Editing a minibinder against 2-dehydropantoate 2-reductase

A binder at this site on 2-dehydropantoate 2-reductase from Thalassomonas must cover a nonpolar helix face and an exposed aromatic ring while accommodating the charges around them. Our candidate is a three-helix minibinder of 80 residues. Nothing here is measured: the structures and all effects on binding are computed.

The target sequence: MNIIILGQGAIGLLWYRALQHLAGNSPDIKVKICSRPAQQATRQTFTFTAFSGLSEQRPLMAADNKALNECDHLLACVKSYQVKQALEPVLPHLNADTGIILCHNGMGTLTELPPEITNKRPILTMLTTHGCLRTKSRHIRHTGQGFSDIGLVSGQLTTGQKTGLTETLNFALPQVEWTNNITEKQWRKLAVNCVINPLTALHQLKNGQILTGKFDTQISAILAEICHVAKSQGIELNPAELEQIVRDVAQATANNISSMRCDVLAGKRSEIDYINGYIHRLGQEQQISTPENTLLWQQVSAL

The starting binder: MDDKFEAAELALKMLIGAASNGEVNSKDFEKALERFESYSKDTGLSLAERKERAERYRSIFKSAKKRYGSDAVRRARRDV

Predicted starting complex, target first:
Amino acid sequence: MNIIILGQGAIGLLWYRALQHLAGNSPDIKVKICSRPAQQATRQTFTFTAFSGLSEQRPLMAADNKALNECDHLLACVKSYQVKQALEPVLPHLNADTGIILCHNGMGTLTELPPEITNKRPILTMLTTHGCLRTKSRHIRHTGQGFSDIGLVSGQLTTGQKTGLTETLNFALPQVEWTNNITEKQWRKLAVNCVINPLTALHQLKNGQILTGKFDTQISAILAEICHVAKSQGIELNPAELEQIVRDVAQATANNISSMRCDVLAGKRSEIDYINGYIHRLGQEQQISTPENTLLWQQVSAL
Amino acid sequence: MDDKFEAAELALKMLIGAASNGEVNSKDFEKALERFESYSKDTGLSLAERKERAERYRSIFKSAKKRYGSDAVRRARRDV
């Protein structure tokens, strides 16, 4: 199995290191990583620090056009707002049957890709909870073990292809589970993030502060809009269950700053265009009113 | 029915992810785990399967929380 990693952020290098380590003991596994546009042809390295605190240096084995053409799966580990621009240079070199695995927060990146390419190939999503920090340009630390859910969004894979991919990823970086309902899991995660992320970013809150009662009507309205939009896509969500997830997560993480608030504080671009912005765009397309999600999208975008 | 189970499992997975990047209250995690166990009874999973899944989530949470508390991890987070 030939896998190429697209994206040299924390998660991209985590998966690259995990698969490179597996490949050292499994001659049927080959892994390479896409070079950055300004990167020279010279061999590069990165430092990986495991849970144990043990550090190692590993080579970045750059993918050439031949490797891209022979690739079975491309694992795209970039921010949602980078997916299109990261994929555009590599898409012409991929085999027509190469599966693309999208690993990012938010939704709505697939619709920005050329439909003549995406409609005929396997498109997958991976939802991961692994913690990984990039402390410097080529140093990553695996800070927390997590889970990864993987599933098909469009196109087709055989049962053998699904099993082979899932087992390979699970041996490299456990635990990986295949799901036949990855899109429903994406929608539930998106709904929770459409509440916690923009409210904490706009009002400069820790997560628990959204539970003071001040936001209860707004939270219910956000989730009702999301359930209506999701239903237009054949996804049945229950607003009471989504509210329960929001409350559970916000309460248990009460003293944390959300990832969106962290991005805003650091002066970085937020992922709002692919969170509440996706609900806005899909609502416009389906002629469904999303006033609360649209307002949050506009307000966070102006920060 | 399946919606309640899926929601409870998502909450646990989100809390595990948060434990790698911040503080997660252990009492609140155990409440979420109890809700997951309660709803899993309605999915047709055997008692053994329910216990195995719950223990798997608890084990991963404890590991993630332990690693977040290390001085090396805390120093690394300040540099990000």

The binder's first helix lays Leu10, Met14 and Leu15 against the target's helices, while Ile16, Tyr57 and Ile60 gather around target Phe147. Each mutant is made from the working design, the best one so far.

What does I60V do in the third helix? Predicted affinity decreases sharply. Valine still touches target Phe147, but binder Tyr57 loses that ring and binder Arg56 leaves target Gln175. The shorter side chain may unsettle the whole cluster, and Ile60 stays.

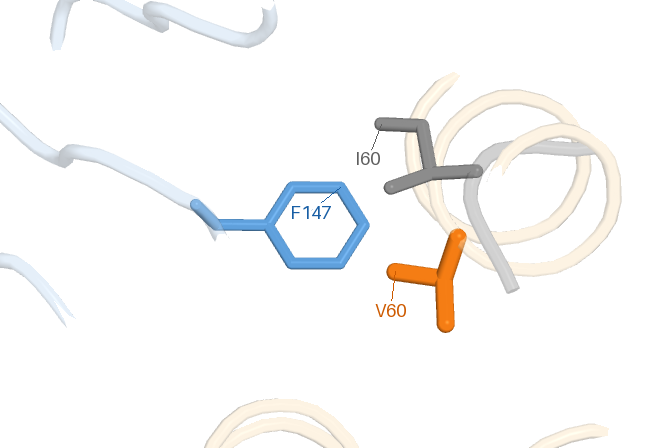
I60V beside target Phe147, with the old binder overlaid on the new pose, the old side chain gray, the new one orange and target residues blue. Only one of the repeated predictions is pictured each time, with dashes for its possible hydrogen bonds; only those that persist from model to model count as bonds in the text.

How about D3E with I60Y? This mutant comes out ahead in the prediction and becomes the working design. Glu3, in the first helix, keeps the salt bridge to target Arg188 and adds a hydrogen bond to the backbone of Asn238. Tyr60 extends beyond target Phe147 to Gln145 and Gly146. Extra reach could be useful at either position.

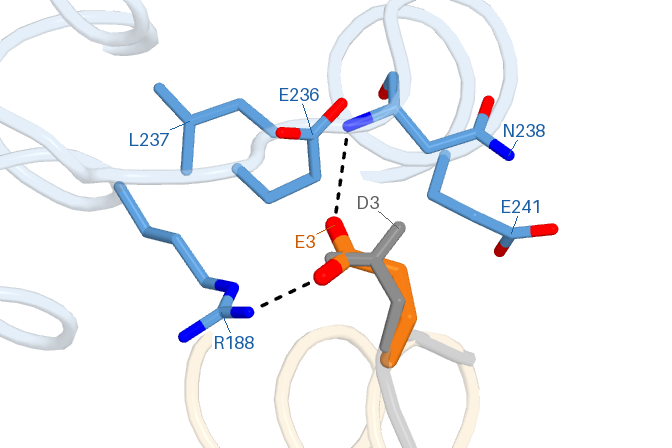
D3E with target Arg188, Asn238 and Glu241.

What comes of N21L and E23L, where the first helix ends? The modelled interface deteriorates badly. Asn21 had no steady partner, and leucine only grazes target Thr143. Leu23 retains the backbone hydrogen bond to target Asn256. The pair probably exposes greasy surface while burying little, and it is dropped.

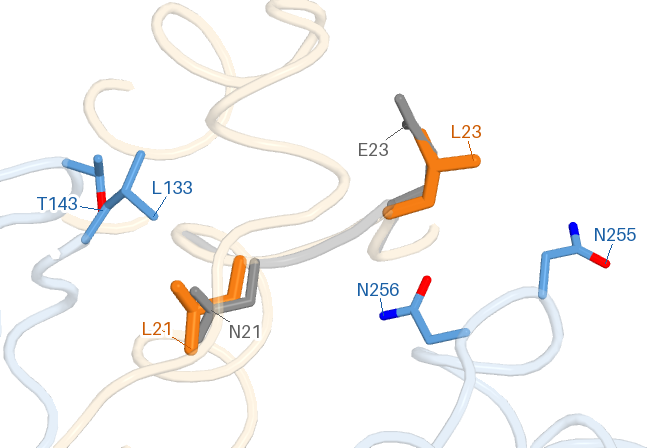
E23L and N21L with target Leu133, Thr143, Asn255 and Asn256.

And E23A with R53Y? The mutant is expected to be a much weaker binder and is set aside. Binder Glu23 bonded through its backbone to target Asn256, and Arg53 in the third helix paired with target Glu177. Tyrosine cannot supply that charge, but the mutant cannot be placed reliably on the target, so the cause is uncertain.

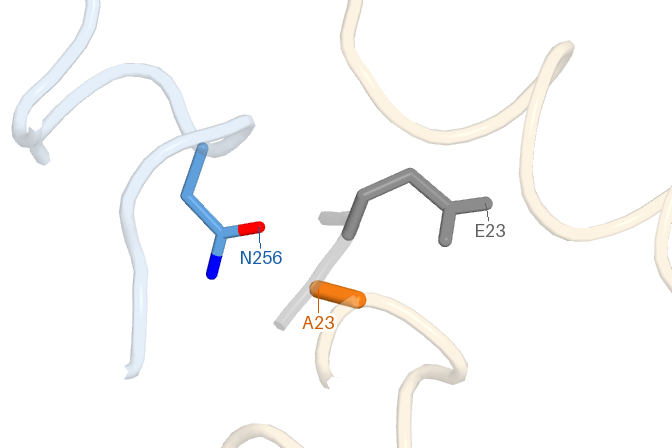
E23A with target Asn256.

How do R53K and R78Y fare in the third helix? Together they are expected to hurt. Lys53 preserves the salt bridge to target Glu177, and Tyr78 meets target Thr129 where arginine had no lasting contact. These contacts do not explain the loss. Both arginines remain.

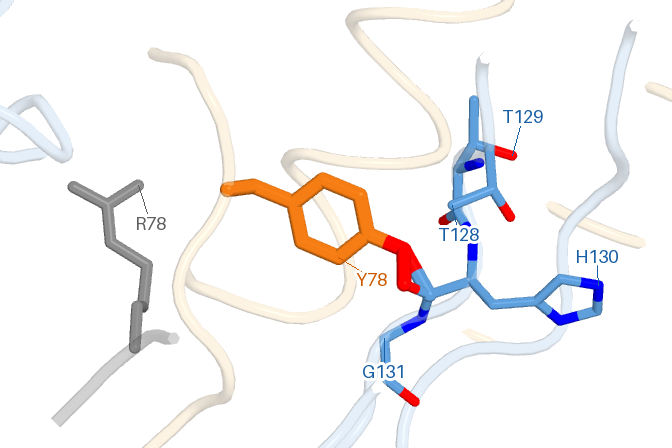
R78Y near target Thr128, Thr129, His130 and Gly131, with the old binder overlaid on the new pose.

What about S20N, late in the first helix? Predicted affinity hardly moves. Serine only brushed the target, whereas asparagine hydrogen-bonds to the backbones of target Thr129 and Gln145. Meanwhile binder Arg53 and Arg56 let go of target Glu177 and Gln175, which may cancel the gain. Ser20 is retained.

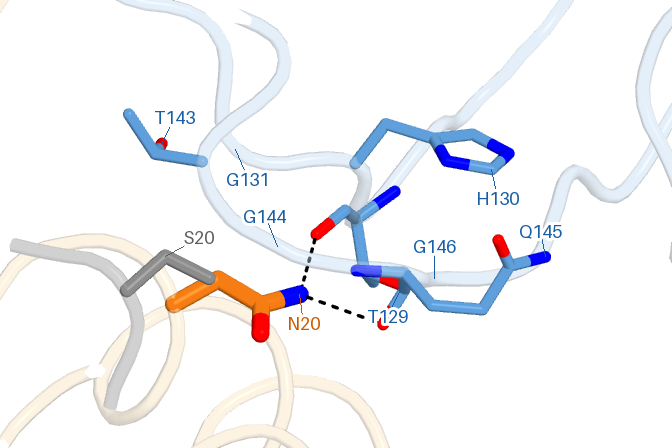
S20N with target Thr129, Gly144 and Gln145.

What happens with N25M, in the loop after that helix? It comes out far behind in the prediction and is discarded. The bond between its backbone and that of target Ala252 survives, though binder Leu10 loses target Ile245. The local contacts offer no explanation; perhaps asparagine supports the loop's shape better.

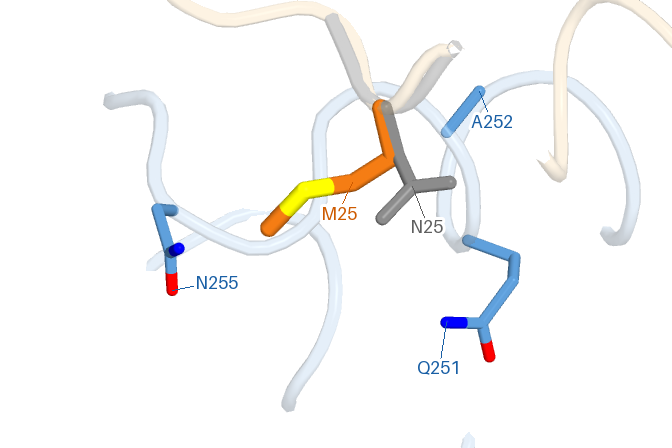
N25M with target Gln251, Ala252 and Asn255.

How does the first helix take L15P? Predicted affinity decreases steeply, and no dependable bound structure emerges. Leucine rested against target Val249 and Ala252. Proline has less reach and lacks the backbone NH a helix needs, so it probably disrupts both packing and fold. Leu15 stays.

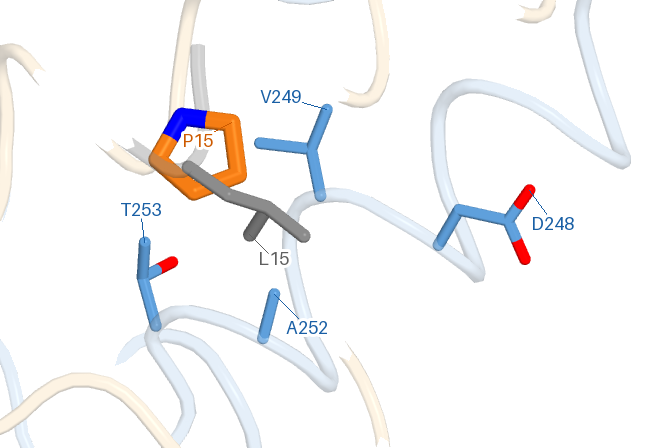
L15P with target Val249 and Ala252.

What follows from R67K in the third helix? The modelled interface improves, and the edit is carried forward. Like arginine, lysine lies against target Phe51 and hydrogen-bonds to its backbone. However, its charge no longer sits close to target Arg141, so reduced repulsion is a plausible reason.

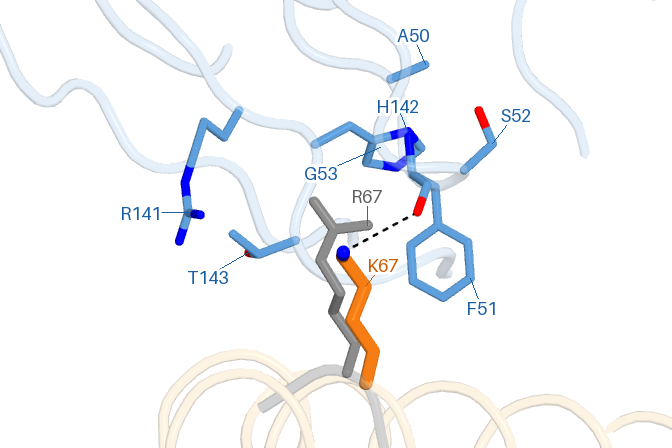
R67K with target Phe51, Arg141 and Thr143.

Where does E23D leave the design? Predicted affinity is about the same, so Glu23 remains. The backbone hydrogen bond to target Asn256 persists, as does the negative charge, suggesting that the length of the acid matters little in this loop.

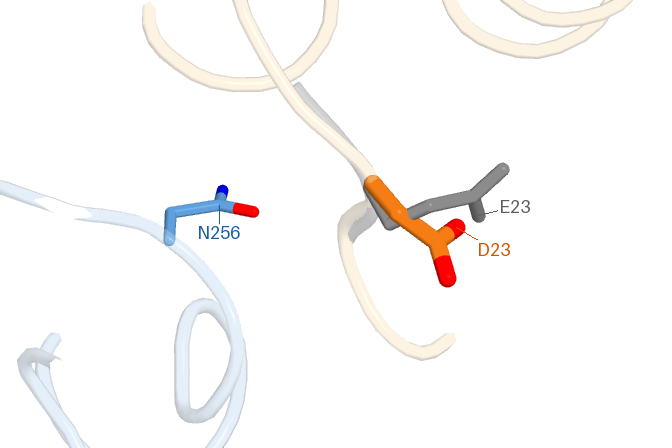
E23D with target Asn256.

What do K13E and R56I do together? They are expected to hurt greatly, and neither is kept. Lys13 in the first helix formed a salt bridge with target Asp149. Glutamate puts a like charge there and pairs with target Lys185, which binder Glu6 gives up. Ile56 loses arginine's contacts with target Phe147 and Gln175, and the binder shifts. Either charge mismatch or lost packing could be responsible.

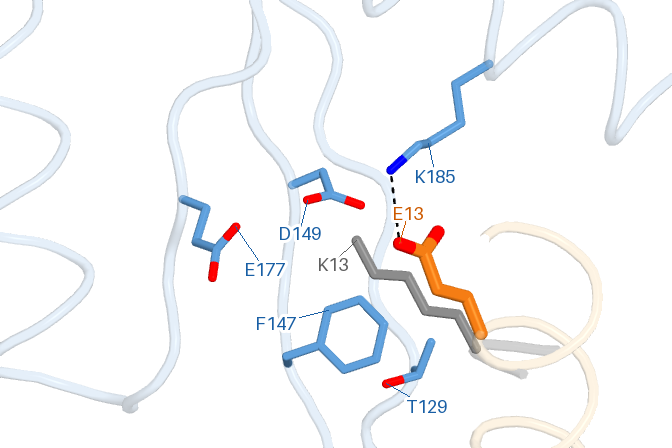
K13E with target Phe147, Asp149 and Lys185.

How about A7S and L15I, both in the first helix? This mutant comes out behind in the prediction and is not adopted. Residue 7 still meets target Ile245, and residue 15 still meets target Val249 and Ala252, so the contacts give no clear cause. Serine is more polar than alanine, and both new residues favor helices less than those they replace.

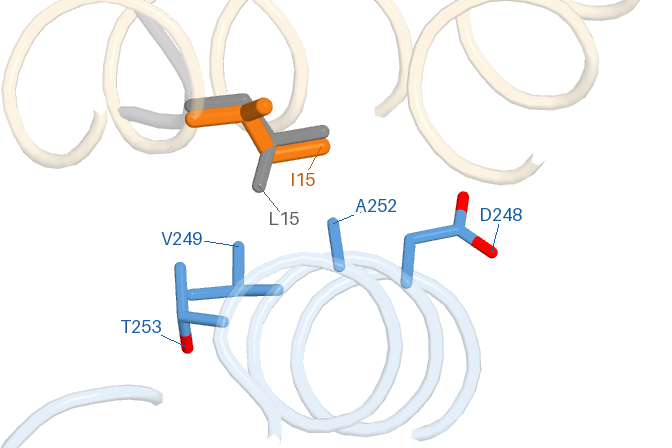
L15I with target Asp248, Val249, Ala252 and Thr253.

What is the effect of E6L with E23T? The modelled interface deteriorates severely, and the working design stands. Leu6 still touches target Arg188 but cannot form glutamate's salt bridge to Lys185. Thr23 loses the backbone hydrogen bond to target Asn256. The binder also moves, possibly because it has lost polar anchors at both ends of its first helix.

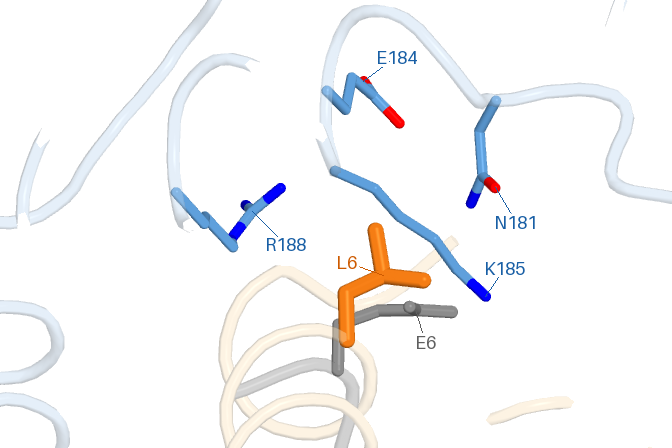
E6L with target Lys185 and Arg188.

And E3S with A64N? Predicted affinity increases, and both edits join the working design. Glu3 by now only skims the target around Arg188, while serine hydrogen-bonds to target Glu241. In the third helix, Ala64 had no steady partner, but asparagine reaches target Gly144 and bonds to the backbone of Gln145. Either new bond may contribute.

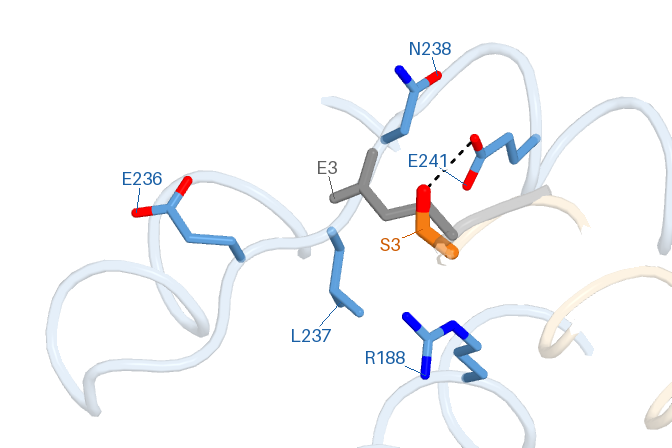
E3S with target Arg188, Asn238 and Glu241.

What does L15I do alone? It comes out level in the prediction, so Leu15 stays. Isoleucine covers the same target residues, Val249 and Ala252, and binder Ala11 picks up target Ile245. This points to A7S as the likelier problem in the earlier pair, although the working design has changed since.

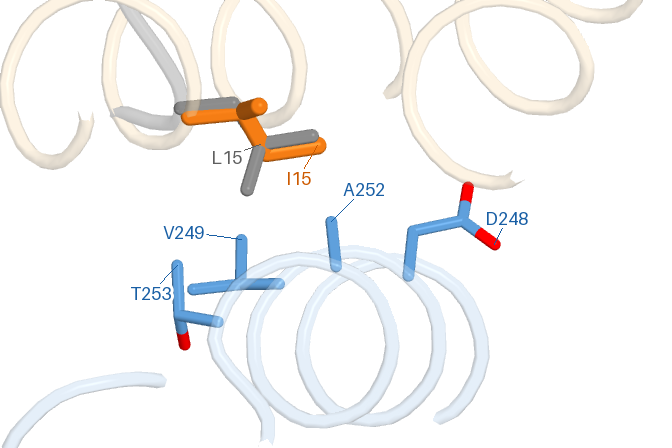
L15I with target Val249 and Ala252.

How do K13I and R53A turn out? The mutant is expected to be a weaker binder and is dropped. Ile13 keeps contact with target Phe147 but forfeits the salt bridge to Asp149, and Ala53 loses the one to target Glu177. Binder Glu6 also switches from target Lys185 to Arg188. Leaving those target acids without their partners probably accounts for the decline.

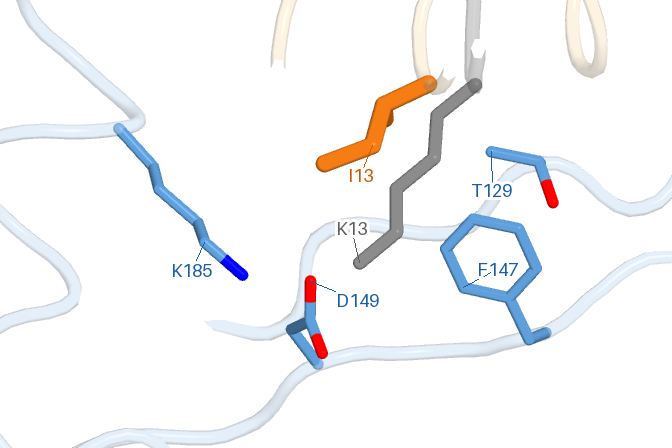
K13I with target Phe147, Asp149 and Lys185.

The best design overall carries D3S, I60Y, A64N and R67K relative to the start. It is expected to be a much stronger binder, and its interface is modelled with confidence.

The final sequence: MDSKFEAAELALKMLIGAASNGEVNSKDFEKALERFESYSKDTGLSLAERKERAERYRSYFKSNKKKYGSDAVRRARRDV

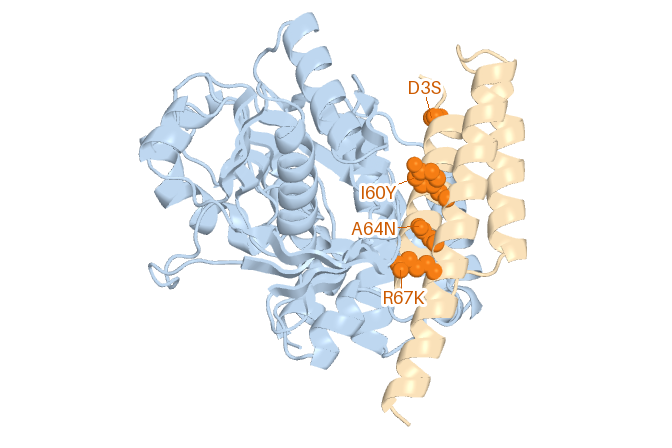
The final complex, with the target pale blue, the binder pale orange and side chains that differ from the start as orange spheres.

The predictions favor a binder with a nonpolar first-helix face: Ala7, Leu10, Met14, and leucine or isoleucine at 15. Around target Phe147 they favor bulk, with tyrosine at binder position 60 beside Ile16, Arg56 and Tyr57. At the edges, lysine is preferred to arginine at binder position 67, and Ser3 and Asn64 provide short hydrogen-bonding side chains, though these two and Tyr60 are only tested in paired edits.

The favored designs also match the target's charges, with binder Glu6 facing Lys185, Lys13 facing Asp149 and Arg53 facing Glu177. Their loop keeps an acid at 23 and asparagine at 25. The predictions argue against combinations that remove those salt bridges, and against valine at 60, proline at 15 and greasy replacements for the loop's polar residues.